Fitting an antibody to a charged patch on an oxidoreductase

How do you grip a surface where arginines stand beside glycine-rich loops and exposed hydrocarbon? The charges need partners, the backbone needs well-aimed hydrogen bonds, and the nonpolar side chains need cover. That is the problem posed by this oxidoreductase from leotiomyceta, possibly one domain of it.

The target reads: MSLPYQKVLLVGATSGIGAALADKLVENGTFVIAAGRRKENLDQFVAKHGNTKAAAAVVDILRLESIPEFAASIIKEHPDLDCVFLNAGV

Our starting antibody Fv reads: VH: EVKLEESGGGLVQPGGSMKLSCVASGITLSDYDNSWVRQSPEKGLEWVAEISNAGSDSATHYAASVKGRFTISRDDSKSSVYLQMNNLRPEDTGIYYCTTENYGKTLELYWGQGTSLTVSS VL: DIVLTQSPASLAVSLGQRATISCRASESEISNLFHFINWFQQRPGQPPKLLIYAGDILESGVPARFSGSGSGTDFSLNIHPMEEDDTAMYFCQQDYSLPFTFGGGTKLEIK

Every structure and binding effect here comes from computation, with nothing measured. Numbering runs sequentially along each chain. Antibody residues carry a chain label, and the rest are the target's. Each step modifies the incumbent, the best design so far, and is compared with it.

We begin with heavy-chain D33E, N53D, S56D and L109G, which are predicted to destabilize the complex greatly. Heavy-chain Asn53 and Ser56 both hydrogen-bond to the Thr14 backbone. As aspartates they pair with Arg38 instead, the pose shifts, and heavy-chain Glu50 loses its own bridge to that arginine. The added acids may simply compete.

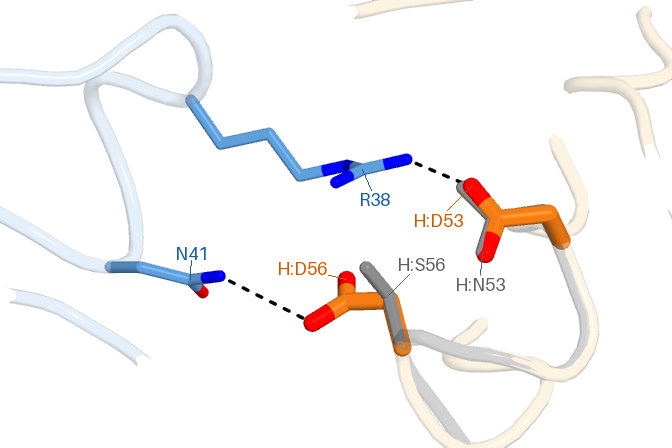
Heavy-chain S56D and N53D near Arg38 and Asn41, with the old binder laid onto the new pose, old side chains gray, new ones orange and target residues blue. Each close-up shows one of several predicted models, with close polar atoms joined by dashes; the text follows the consensus of the predictions, so the two can differ.

Heavy-chain N53L and S56H with light-chain H35W also bring a large predicted destabilization. Bulkier groups replace the Thr14 partners and a histidine that hydrogen-bonds to Arg63. Crowding is plausible, but the modelled pose is too uncertain to tell.

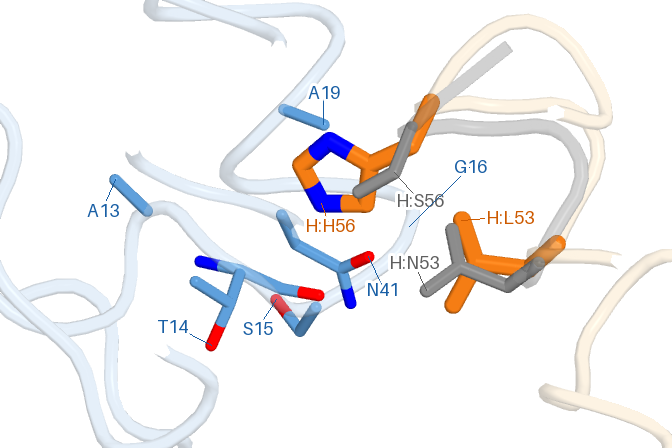
Heavy-chain S56H and N53L beside Thr14, Ser15 and Asn41.

Next, heavy-chain N102Y, Y103Q, G104D and K105Y are predicted to stabilize the complex. Where lysine lay against Gly89, heavy-chain Tyr105 contacts Gly12, Ile61 and Ala88 and hydrogen-bonds to the backbone of Val11 and Asn87. Heavy-chain Asp104 adds a bond to Thr14, Gln103 preserves one to Arg37, and Tyr102 gives up one to Ser15. The fuller fit probably helps, and all four carry forward.

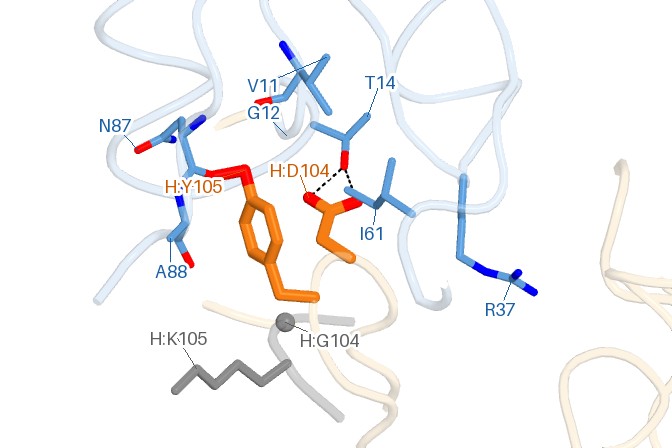
Heavy-chain K105Y and G104D among Val11, Thr14, Ile61 and Asn87.

The prediction for heavy-chain Q103Y and Y105G with light-chain H35N is a less stable complex. Glycine abandons the tyrosine's contacts, heavy-chain position 103 loses its Arg37 hydrogen bond, and the light-chain asparagine falls short of Arg63.

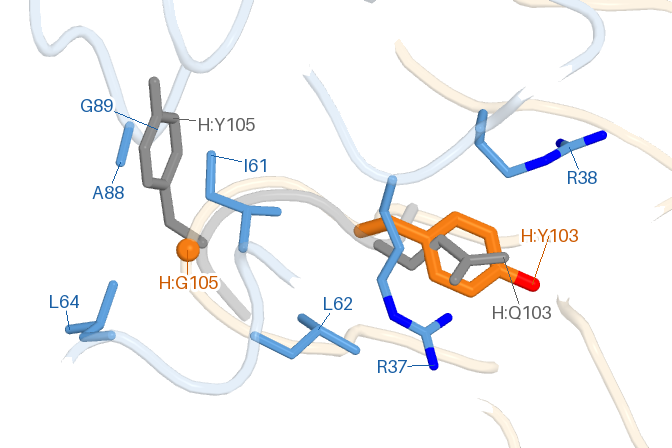
Heavy-chain Y105G and Q103Y near Arg37, Arg38 and Ile61.

Heavy-chain S56A with light-chain F36W and I57F is predicted to stabilize the complex. The tryptophan keeps phenylalanine's contacts with Arg37, Val58 and Asp60, reaches Val59, and hydrogen-bonds to the Arg37 backbone, something a phenyl ring cannot do. Light-chain Phe57 lies against Arg63, as isoleucine did, while the alanine forfeits serine's Thr14 bond. This becomes the incumbent.

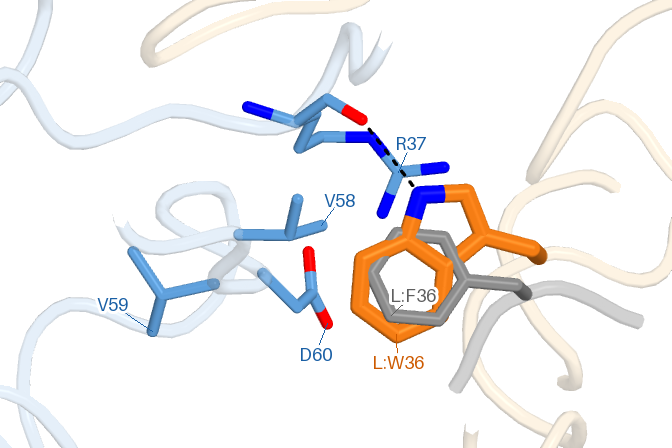
Light-chain F36W against Arg37, Val58, Val59 and Asp60.

With heavy-chain D104S and Y105N and light-chain F100N, predicted stability drops sharply. The new heavy-chain residues only graze the surface around Leu62 and Ala88, and the light-chain ring leaves Arg38. Small polar groups seem unable to replace the lost packing.

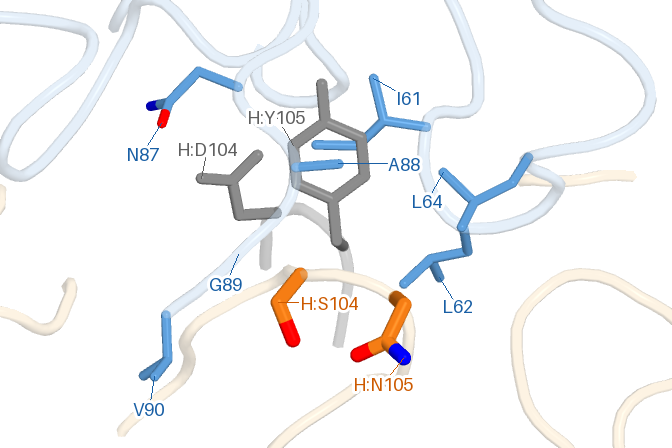
Heavy-chain Y105N and D104S near Ile61, Leu62 and Ala88.

Heavy-chain D31N, E50D and Y105N with light-chain F57T are predicted to destabilize the complex. Heavy-chain Asp50 still bridges to Arg38, but Asn105 retains only Ala88. Threonine loses contact with Arg63, as do the bonds from light-chain Ala54 and Asp56, so two regions loosen together.

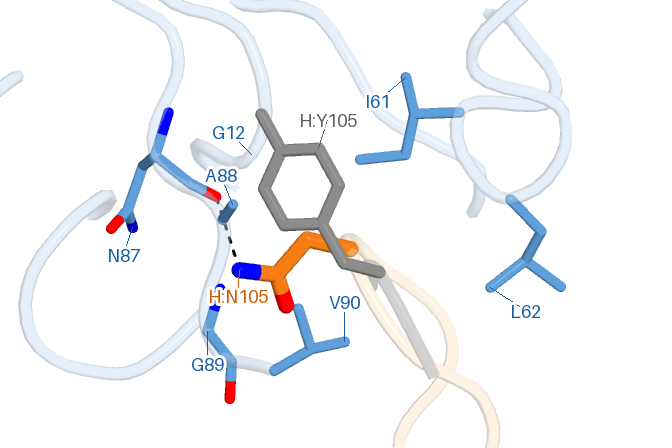
Heavy-chain Y105N near Ile61, Asn87 and Ala88.

Now take heavy-chain A59S and Y105E with light-chain A54Q and Y96M, which lower the predicted stability. Serine gains a hydrogen bond to Gln44 and glutamine reaches Arg37. That apparently cannot repay the lost tyrosines: glutamate makes none of the backbone bonds, and methionine lets go of Val58.

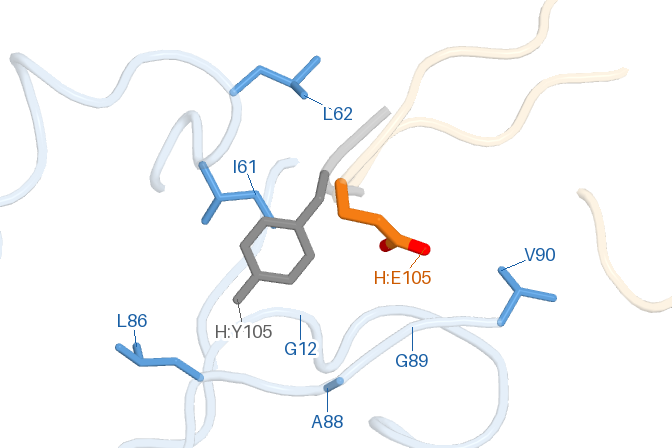
Heavy-chain Y105E near Ile61, Ala88 and Gly89.

Heavy-chain Y105H with light-chain D95N and S97P leaves predicted stability about level, and the incumbent stays. Histidine rests on Ile61 and finds different backbone partners, Ala88 and Gly89. Light-chain position 95 loses its Arg37 salt bridge, so either that bridge is dispensable or something offsets it.

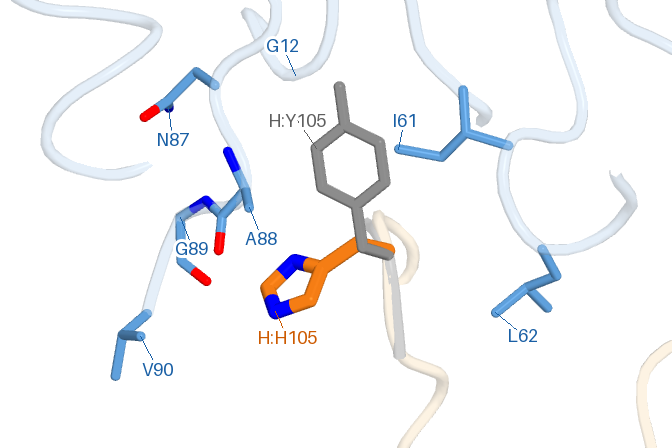
Heavy-chain Y105H beside Ile61, Ala88 and Gly89.

Destabilization is predicted for heavy-chain D33E and Y105F with light-chain F57I. Phenylalanine keeps all of tyrosine's packing but, lacking the hydroxyl, loses the backbone bonds. That suggests filling the space is insufficient, although the isoleucine also slips from Arg63 and light-chain Trp36 loses its hydrogen bond.

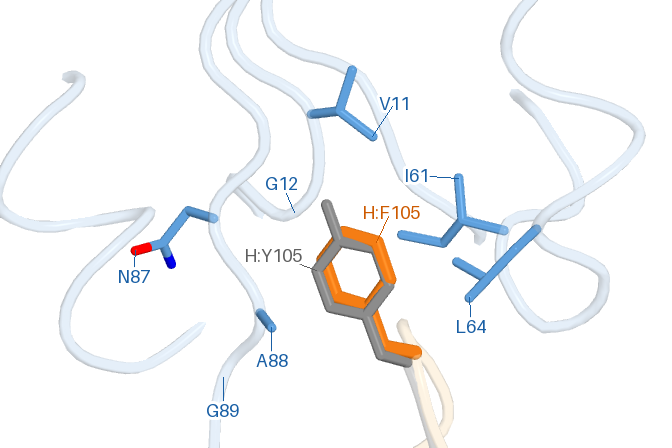
Heavy-chain Y105F among Val11, Ile61, Leu64 and Asn87.

Heavy-chain Y105G with light-chain H35N, W36F and F57I is predicted to destabilize the complex severely. Every side chain shrinks, costing the tyrosine's contacts, the tryptophan's bond to Arg37 and packing around Arg63. New bonds from heavy-chain Asp104 seem too little compensation.

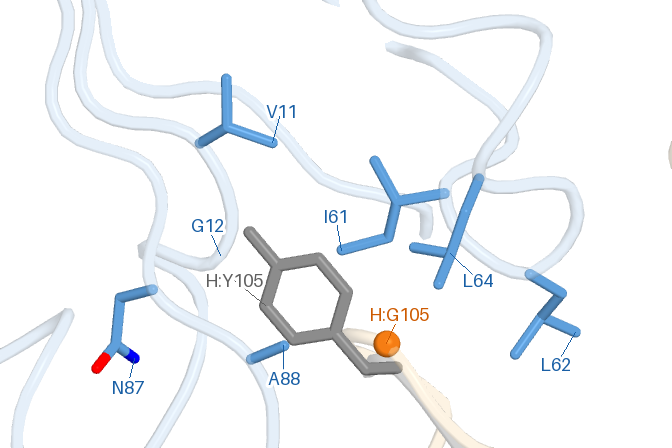
Heavy-chain Y105G near Val11, Ile61 and Asn87.

Heavy-chain N53D, Q103R and L107G with light-chain L98M likewise give a steep fall in predicted stability. The new arginine sits close to Arg38, where it probably meets repulsion, and loses glutamine's Arg37 bond. Aspartate trades the Thr14 bond for Gly16 and Arg38, and glycine uncovers Leu62.

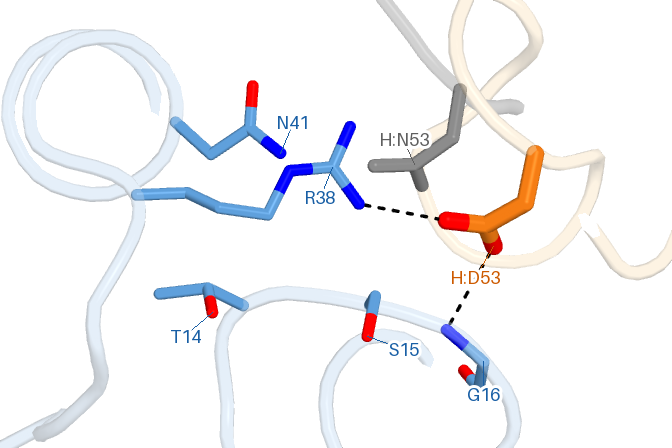
Heavy-chain N53D near Thr14, Gly16 and Arg38.

For heavy-chain D33P, E50R and Y105S, the predicted destabilization is large. Both acids that paired with Arg38 disappear, one becoming a positive charge, and serine scarcely reaches Ala88. Heavy-chain Glu101 takes up Arg38, seemingly without making good the loss.

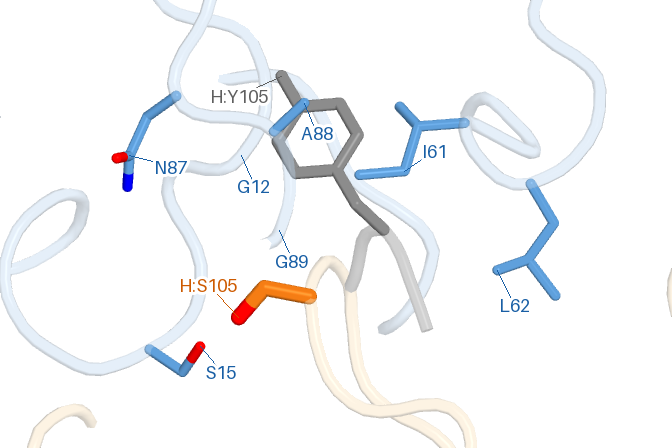
Heavy-chain Y105S near Ile61, Ala88 and Gly89.

Heavy-chain A59V, Y105D and L109T with light-chain G55F are predicted to stabilize the complex. Aspartate covers less than tyrosine but hydrogen-bonds to the Gly89 backbone, while heavy-chain Asp104 gains a backbone bond with Leu62. The new phenylalanine lies against Arg63, which glycine did not contact, and an aromatic face suits arginine's flat, charged end. Valine stays on Gln44, and threonine has no lasting contact. We cannot divide the credit, and all four enter the incumbent.

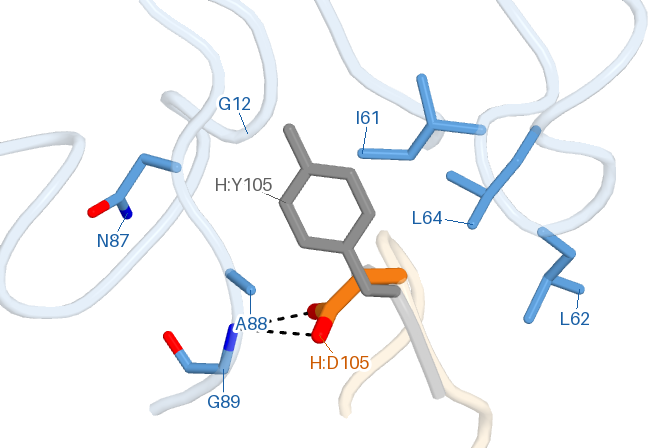
Heavy-chain Y105D near Ile61, Ala88 and Gly89.

Heavy-chain D33N and S52G with light-chain Y53G and L98G bring a major predicted destabilization. Asparagine keeps the Asn41 bond but cannot form the Arg38 salt bridge. The light-chain glycines remove packing from Leu62 and Glu40, and heavy-chain Asn53 loses Thr14.

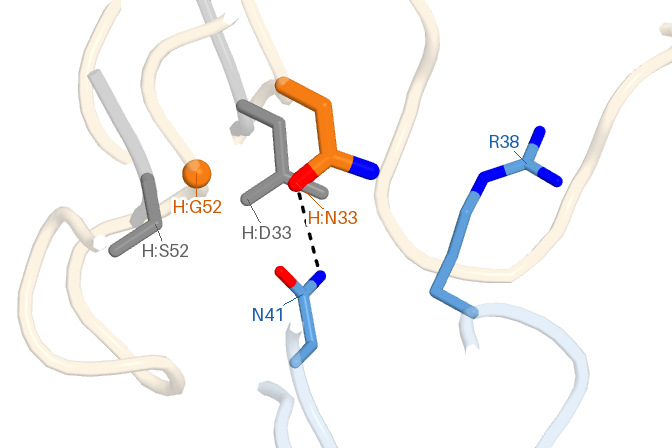
Heavy-chain D33N and S52G beside Arg38 and Asn41.

Predicted stability also falls far with heavy-chain D31H, N53D and D105G and light-chain Y53F. The light-chain ring still covers Leu62, but the bonds to the Thr14 and Gly89 backbone are gone. Unlike asparagine, a charged aspartate cannot donate a hydrogen bond, which may explain the Thr14 loss.

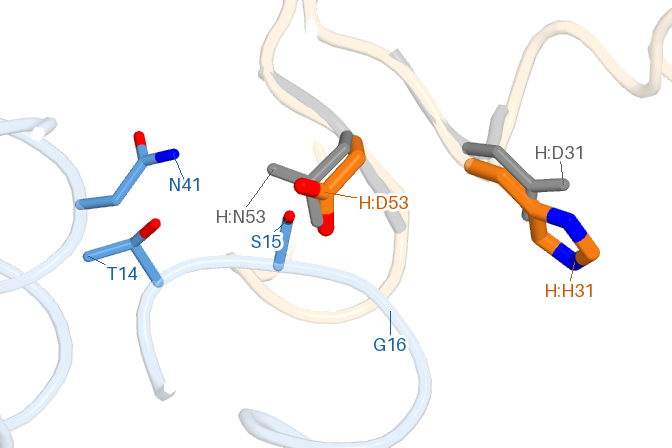
Heavy-chain N53D and D31H near Thr14, Ser15 and Gly16.

Heavy-chain D33E, N53D and A56S are predicted to destabilize the complex. Serine recovers its Thr14 bond, but aspartate loses the one asparagine made, and glutamate keeps Arg38 while dropping Asn41. Extra length and charge appear to disturb a compact polar network.

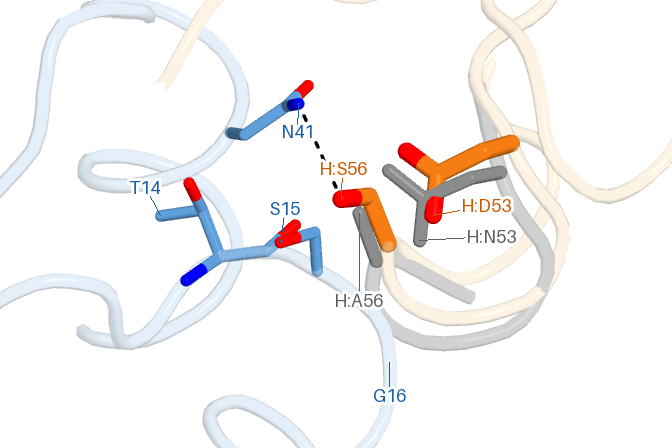
Heavy-chain A56S and N53D near Thr14, Ser15 and Asn41.

The best design is therefore the incumbent from step fourteen, with a confidently modelled interface and a far more favorable binding prediction than the start. It carries heavy-chain S56A, A59V, N102Y, Y103Q, G104D, K105D and L109T, and light-chain F36W, G55F and I57F.

Its sequence is: VH: EVKLEESGGGLVQPGGSMKLSCVASGITLSDYDNSWVRQSPEKGLEWVAEISNAGADSVTHYAASVKGRFTISRDDSKSSVYLQMNNLRPEDTGIYYCTTEYQDDTLETYWGQGTSLTVSS VL: DIVLTQSPASLAVSLGQRATISCRASESEISNLFHWINWFQQRPGQPPKLLIYAFDFLESGVPARFSGSGSGTDFSLNIHPMEEDDTAMYFCQQDYSLPFTFGGGTKLEIK

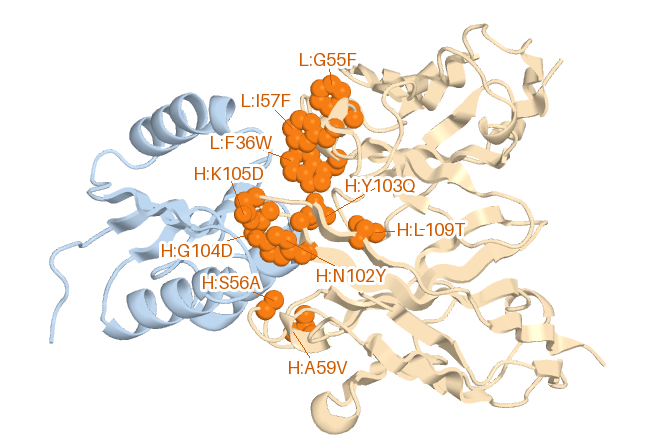
The final complex, target pale blue and antibody pale orange, with side chains that differ from the start as orange spheres.

So what does this target want? Changes came in groups, so each preference is an inference. The predictions favor acids facing Arg38, heavy-chain Asp33 and Glu50, with neutral Gln103 alongside and Asn53 bonding to the Thr14 backbone. At heavy-chain position 105 they favor a side chain that hydrogen-bonds to the backbone from Asn87 to Gly89, as tyrosine, histidine and aspartate do, with Asp104 beside it holding Thr14.

On the light chain they favor rings: Trp36 against Arg37 and Val58, Tyr53 over Leu62, and His35, Phe55 and Phe57 around Arg63, whose charge Asp56 meets. They argue against positive charge near Arg38, an extra acid at heavy-chain position 53, and trimming side chains that cover the surface or reach its backbone.